The target is a small DUF1187 domain-containing protein, and the binder is a nanobody of 126 residues.

Target sequence: MGTMKMAKKYQITAEVKKGDQEWASVALNRDSPMTEESLAKSFATVKKGFGNSKIDVQVRNFECVKV

Starting nanobody: DVQLVESGGGLVQAGGSLRLSCAASGFPHDFPNDYWGRQAPGKGREWVSGINIDIGLMAYASSVKGRFTISRDNAKNTLYLQMNNLKPEDTALYYCVKAKSGEFLFIQPLPDYDYWGQGTQVTVSS

Predicted complex (target, then binder):
Amino acid sequence: MGTMKMAKKYQITAEVKKGDQEWASVALNRDSPMTEESLAKSFATVKKGFGNSKIDVQVRNFECVKV
Amino acid sequence: DVQLVESGGGLVQAGGSLRLSCAASGFPHDFPNDYWGRQAPGKGREWVSGINIDIGLMAYASSVKGRFTISRDNAKNTLYLQMNNLKPEDTALYYCVKAKSGEFLFIQPLPDYDYWGQGTQVTVSS
Repeated sequence: MGTMKMAKKYQITAEVKKGDQEWASVALNRDSPMTEESLAKSFATVKKGFGNSKIDVQVRNFECVKV
Repeated sequence: DVQLVESGGGLVQAGGSLRLSCAASGFPHDFPNDYWGRQAPGKGREWVSGINIDIGLMAYASSVKGRFTISRDNAKNTLYLQMNNLKPEDTALYYCVKAKSGEFLFIQPLPDYDYWGQGTQVTVSS
């Protein structure tokens, strides 16, 4: 389903650094816009055996473009 | 009844290409996160690339961006990694991982929590 051609209104791209891991390039498409803060929060929660533990997340080169 | 089987590894010269496959079966719907990890001899595990099929998120480690492409065939329940312009430093055991929603990017696999396959060896000669 993730590769299906559904019409999405926004493309989000950024680089993300989660904790001490290296920077990664991320891309996603959505029907609603997204802020840099919201993107960072979506990566900050760890569910596996850690409850809602918070991990430091840095974002750079954030773009949210209407498509 | 859960199974992950990697294939497509091999010996290739620098600059060459390989396509890795990871066939998955028996997973419930709440495992939408797929990613590739690798482990070189004498080194720790490294996250390579991931995809979340529910939200269409794709991500690449900086060391492979522009050379590797992750994709998924949902009808075959198979994850792919197209590896181009391979370098000797890409030599590693490559394994696929399935994880639950929200534990996607840069989380090292946890033996009690995630599922991963046995891996497929990629060896890049100079």

The site takes in a pair of strands, around V16 and from A24 to N29, the loop between them, and a helix bearing S42 and F43. Numbering runs sequentially along each chain and follows no antibody scheme. All structures are models, and every verdict on binding is predicted from them rather than measured. The parent sequence is always the best design so far.

Problem. What follows from changing G to K at position 56 and M to S at position 58 in CDR2, with E to Y at position 103 and Y to N at position 113 in CDR3?

Solution. The design ranks worse. In the parent, M58 forms a backbone hydrogen bond with target A27, E103 hydrogen-bonds to the backbone of target K47, and Y113 rests on target K48 and G49. The variant has no reliable pose, so the loss cannot be traced to one edit.

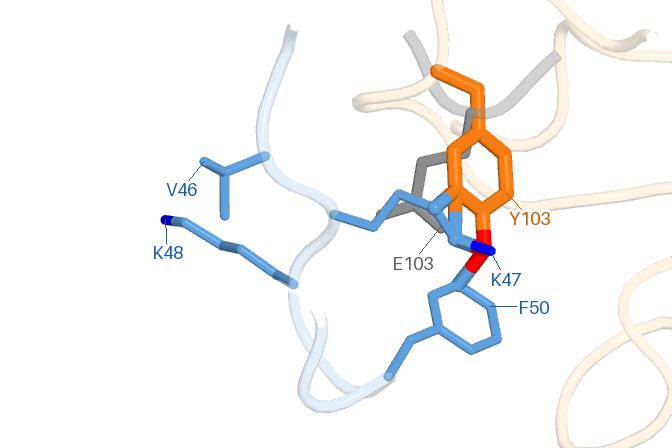
E to Y at position 103 near target V46, K47, K48 and F50, with the old side chain gray, the new one orange and target residues blue. Here and below, any dashes link polar atoms that lie close in one sampled model; some don't hold up in repeat predictions, and the text doesn't count them.

Problem. How does CDR3 take S to N at position 101 and I to V at position 107?

Solution. The pair is predicted to be neutral. Neither residue at 101 holds a contact, and the shorter valine gives up only a light brush with target K18, Q21 and K48.

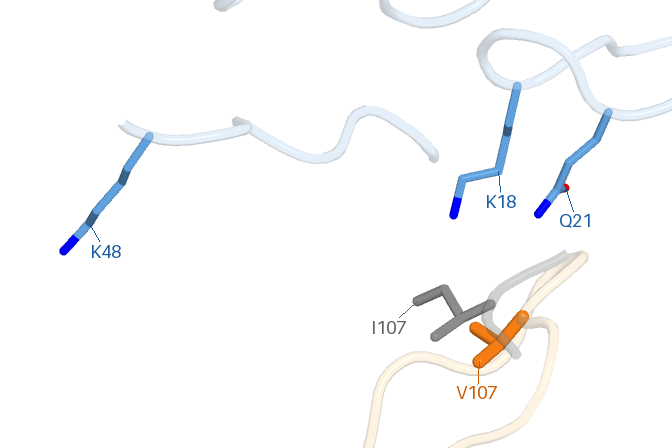
I to V at position 107, with target K18, Q21 and K48.

Problem. What comes of G to K at position 56, A to V at position 99, G to Q at position 102 and F to Y at position 106?

Solution. Computed binding is about level. The pose shifts, and K56 gains a backbone hydrogen bond with target N29. Y106, however, loses the phenylalanine's packing on target K18 and A24 and its backbone bond to Q21. Gain and loss may cancel, while positions 99 and 102 stay off the interface.

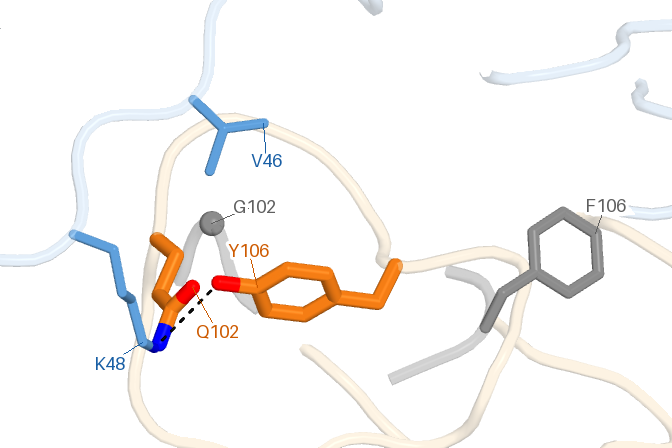
F to Y at position 106 and G to Q at position 102 near target V46 and K48, with the old binder laid onto the new pose.

Problem. How does CDR3 fare with E to Y at position 103, F to Y at position 106, L to F at position 110 and D to F at position 114?

Solution. Predicted affinity is lower, and no dependable pose emerges. In the parent, L110 lies against target K48 and D114 forms a salt bridge with it. Replacing the acids at 103 and 114 with aromatic rings plausibly suits this lysine-rich surface poorly, though no edit is isolated.

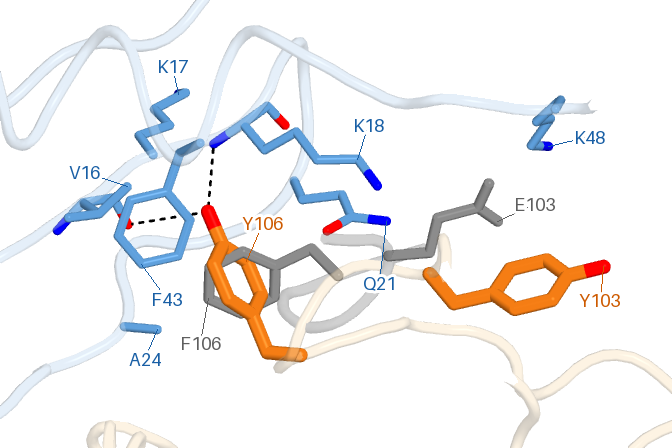
F to Y at position 106 and E to Y at position 103, with target residues including K18, Q21, F43 and K48.

Problem. What is the effect of I to V at position 55 in CDR2, together with F to W at position 106?

Solution. The ranking hardly moves. V55 loses a faint touch on target L28 and N29. The larger W106 keeps target K18 but trades A24 and Q21 for T45, V46 and K47, and binder L110 and D114 also engage K47. The new contacts seem to be worth about as much as the old.

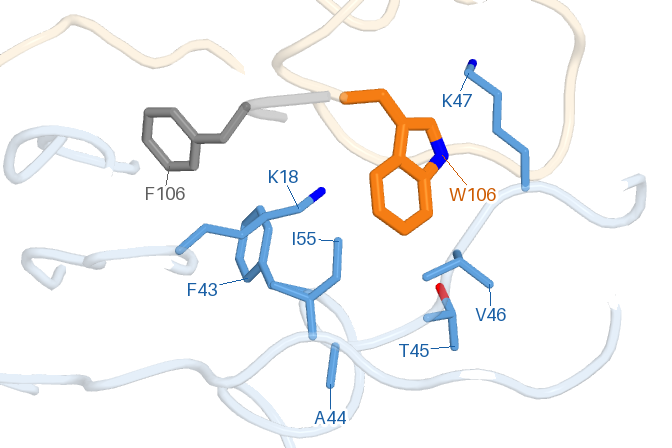
F to W at position 106 near target K18, T45, V46 and K47, with the old binder laid onto the new pose.

Problem. What happens with A to L at position 59 in CDR2 and F to N at position 106?

Solution. The edits are predicted to be neutral. In a shifted pose, L59 reaches target F43 as well as V26, while polar N106 only grazes K18 and Q21. Binder M58 gains packing on target A27 and I107 a backbone bond to Q21, but S62 loses its bond with W23. The gains may compensate for the missing ring.

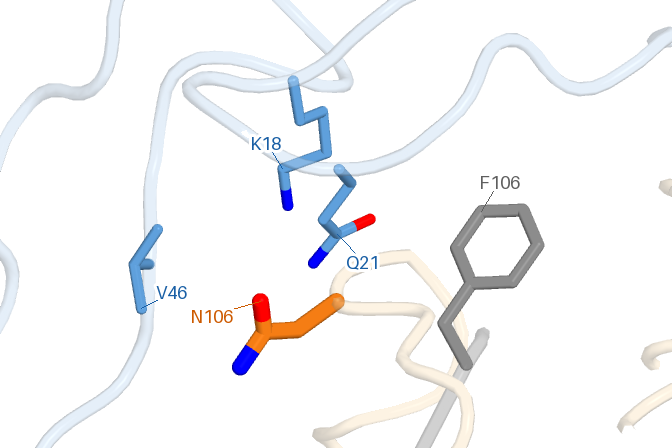
F to N at position 106 near target K18, Q21 and V46, with the old binder laid onto the new pose.

Problem. Does G to P at position 102 matter?

Solution. Predicted affinity is essentially unchanged. Neither residue holds on to the target, and the loop appears to tolerate proline's stiffer backbone.

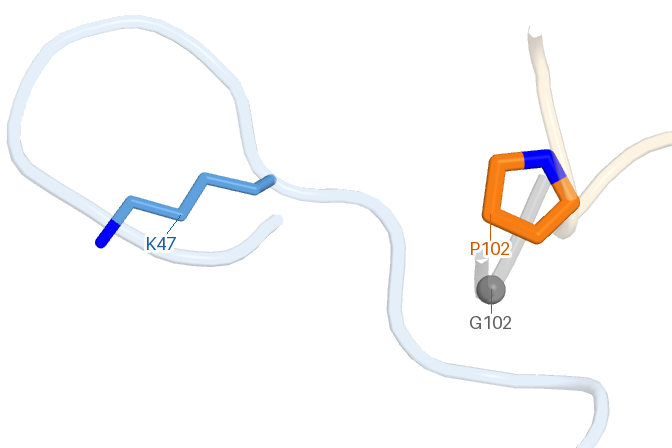
G to P at position 102, with target K47.

Problem. What does I to G at position 55 do alone?

Solution. It is predicted to be beneficial, and the design becomes the parent sequence. I55 only skims target L28 and N29, and glycine makes no lasting contact. The pose shifts, however: neighboring G56 gains a backbone hydrogen bond with target N29, while S62 loses its bond with W23. Since valine brought no gain, glycine's flexibility or lack of bulk may be what lets CDR2 settle along the target strand.

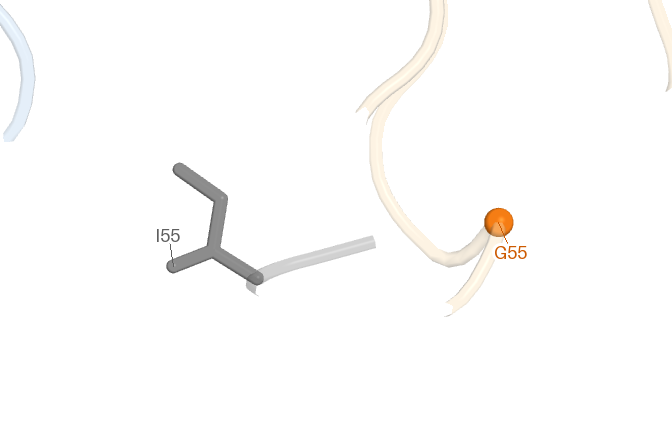
I to G at position 55, with the old binder laid onto the new pose and no target residue close enough to draw.

Problem. What about E to M at position 103?

Solution. Computed binding goes down sharply. In the new parent, E103 forms a salt bridge with target K18. Methionine has similar length but no charge, and makes only glancing contact with that lysine. This lone edit suggests that the charge pair is central to the interface.

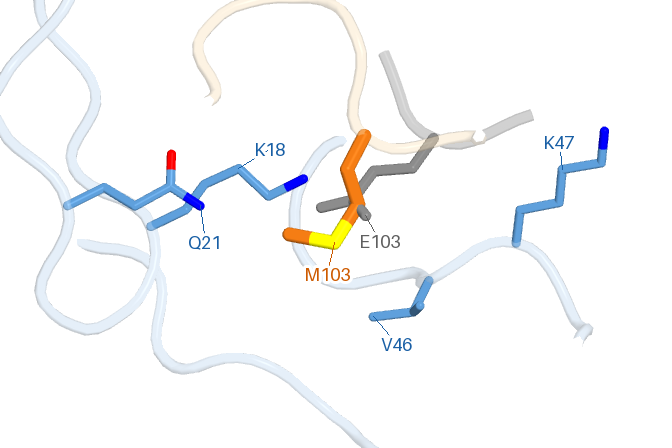
E to M at position 103, with target K18, Q21, V46 and K47.

Problem. How do L to Y at position 57 in CDR2 and F to V at position 106 compare with the parent?

Solution. They rank worse. Y57 keeps the leucine's packing on target L28 and F43. F106, however, now covers target V16, K18, Q21, A24 and V26 and makes a backbone bond to Q21, whereas V106 just brushes Q21. Uncovering this largely nonpolar patch is the likelier cause, although the tyrosine may contribute.

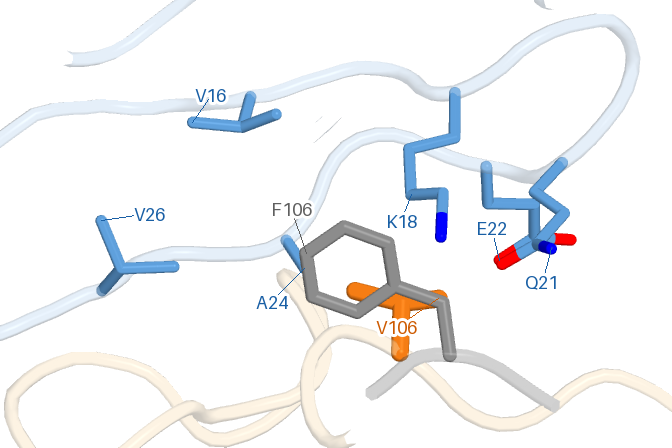
F to V at position 106, with target V16, K18, Q21, E22, A24 and V26.

Problem. What results from G to D at position 56, I to L at position 107, Q to N at position 108 and D to G at position 112?

Solution. Predicted affinity is higher, and all four edits pass into the parent sequence. D56 keeps the backbone bond with target N29 and adds packing against it. L107 touches target Q21 as lightly as isoleucine did, and positions 108 and 112 remain out of steady contact. The visible gain is at 56, but the credit belongs to the group.

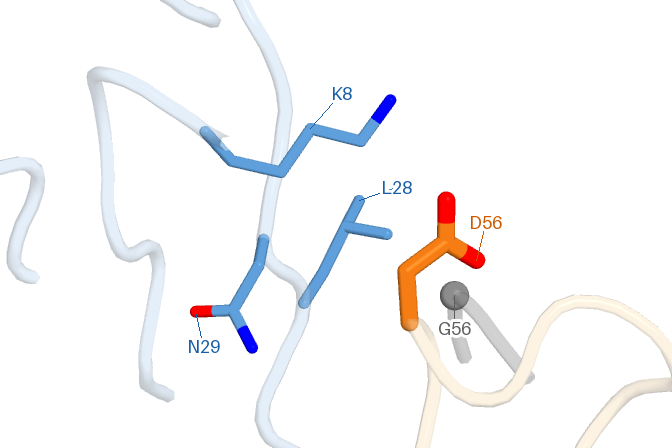
G to D at position 56, with target K8, L28 and N29.

Problem. How does L to V at position 110 fare?

Solution. It is predicted to be deleterious. Neither side chain steadily meets the target in this pose, and binder F106 even gains packing on target I55, so the contacts do not explain the loss. Leucine may help shape CDR3.

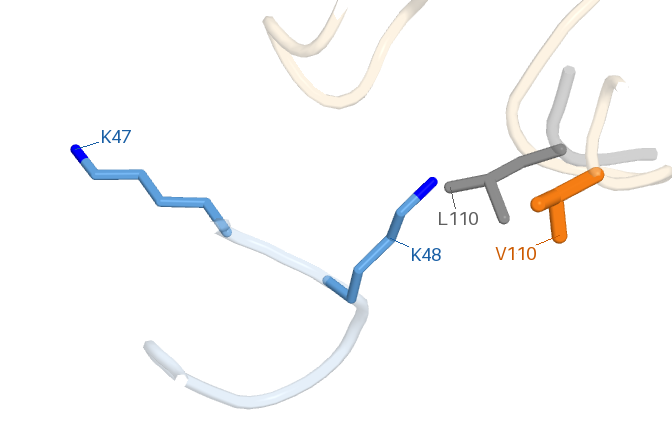
L to V at position 110, with target K47 and K48.

Problem. What follows from I to A at position 53 in CDR2 and P to T at position 109 in CDR3?

Solution. Computed binding goes up, and both edits join the parent sequence. Position 53 stays off the target, and T109 only grazes target Q21. The gains lie elsewhere: binder F104 now packs against target S42, and L107 against V16 and K18. Removing proline may let CDR3 reseat itself, though the alanine could also be responsible.

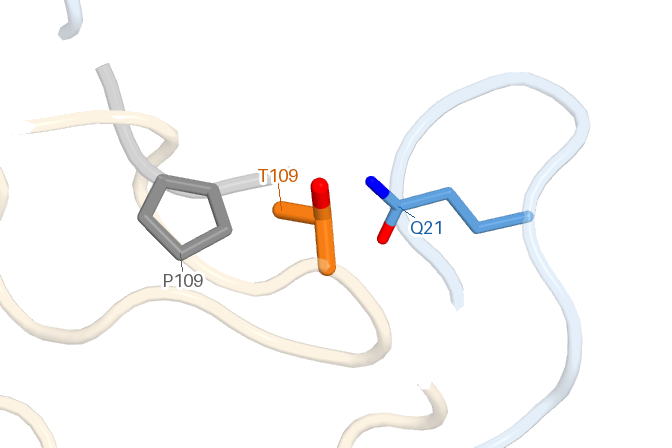
P to T at position 109 near target Q21, with the old binder laid onto the new pose.

Problem. What is the result of L to S at position 57 with E to Y at position 103?

Solution. The design ranks worse. Small, polar S57 gives up the leucine's packing on target L28, and Y103 loses the salt bridge with target K18. Binder F104 picks up L28, apparently without making up the difference. The result agrees with the methionine trial, though either edit could be costly.

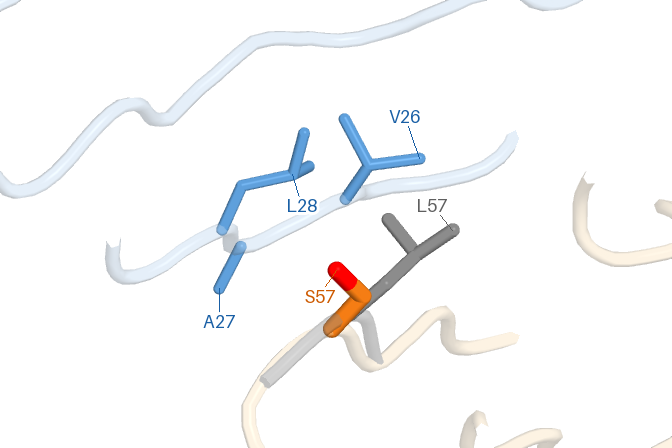
L to S at position 57, with target V26, A27 and L28.

Problem. How does the parent respond to F to D at position 104, F to D at position 106, N to G at position 108 and Y to F at position 113?

Solution. Predicted affinity is lower. F104 lies on target S42 and F43, whereas charged D104 merely skims T45 and V46. G108 loses the asparagine's packing on target Q21 and E22 and its hydrogen bond to the E22 backbone. Binder L107 also leaves target A24, though L57 gains F43. Positions 106 and 113 have no steady contact before or after, making 104 and 108 the likelier causes.

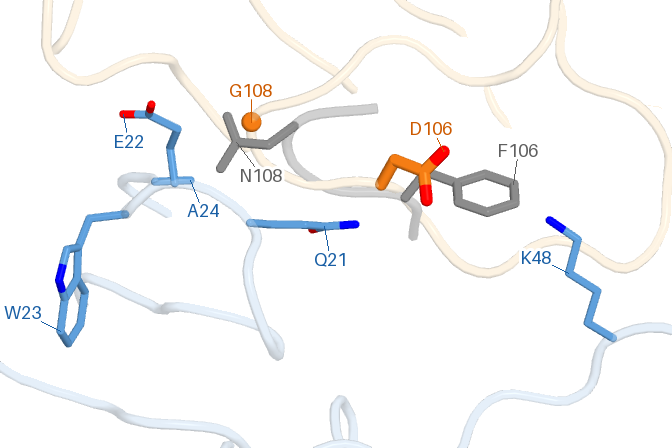
N to G at position 108 and F to D at position 106, with target Q21, E22, W23, A24 and K48.

Problem. What do L to F at position 107 and Y to T at position 113 bring?

Solution. The pair is predicted to be deleterious. L107 now occupies much of the patch that F106 once covered, contacting target V16, K18, A24, V26 and F43, with a backbone bond to Q21. F107 retains only A24. Binder F104 also loses target S42 and F43, and N108 its bond to E22. With position 113 off the interface, the likely explanation is that the ring fits poorly and displaces the loop.

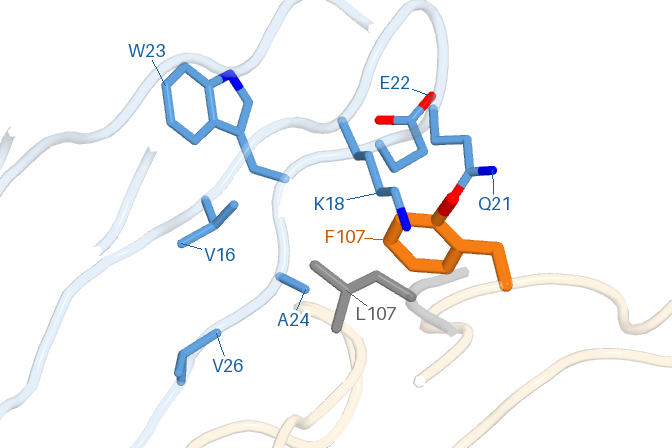
L to F at position 107, with target residues including V16, K18, Q21, A24 and V26.

The best design carries A53, G55, D56, L107, N108, T109 and G112. It ranks far better than the start, and its predicted interface is confident.

Final nanobody: DVQLVESGGGLVQAGGSLRLSCAASGFPHDFPNDYWGRQAPGKGREWVSGINADGDLMAYASSVKGRFTISRDNAKNTLYLQMNNLKPEDTALYYCVKAKSGEFLFLNTLPGYDYWGQGTQVTVSS

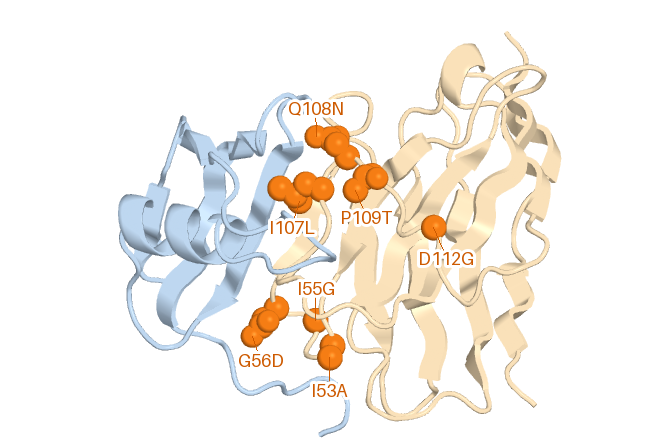
The whole final complex, with the target pale blue, the binder pale orange and side chains that differ from the start as orange spheres.

The predictions favor a binder that pairs its backbone with the target's exposed strand: D56 with N29, M58 with A27 and Y60 with S25. Glycine at binder position 55 appears to help this pairing. Alongside it, binder L57 packs on target L28 and W47 on A24, while K65 forms a salt bridge with E15.

In CDR3, the clearest preference is for an acid at 103 facing target K18. The models also favor a leucine-sized nonpolar side chain at 107 over target V16, A24 and V26, an aromatic ring at 104 against S42 and F43, and a small polar residue at 108 that can bond to the E22 backbone. They argue against removing the charge at 103 or shortening L110 to valine. On the weaker evidence of grouped edits, they also disfavor serine at 57, an acid at 104, a ring at 107 and glycine at 108.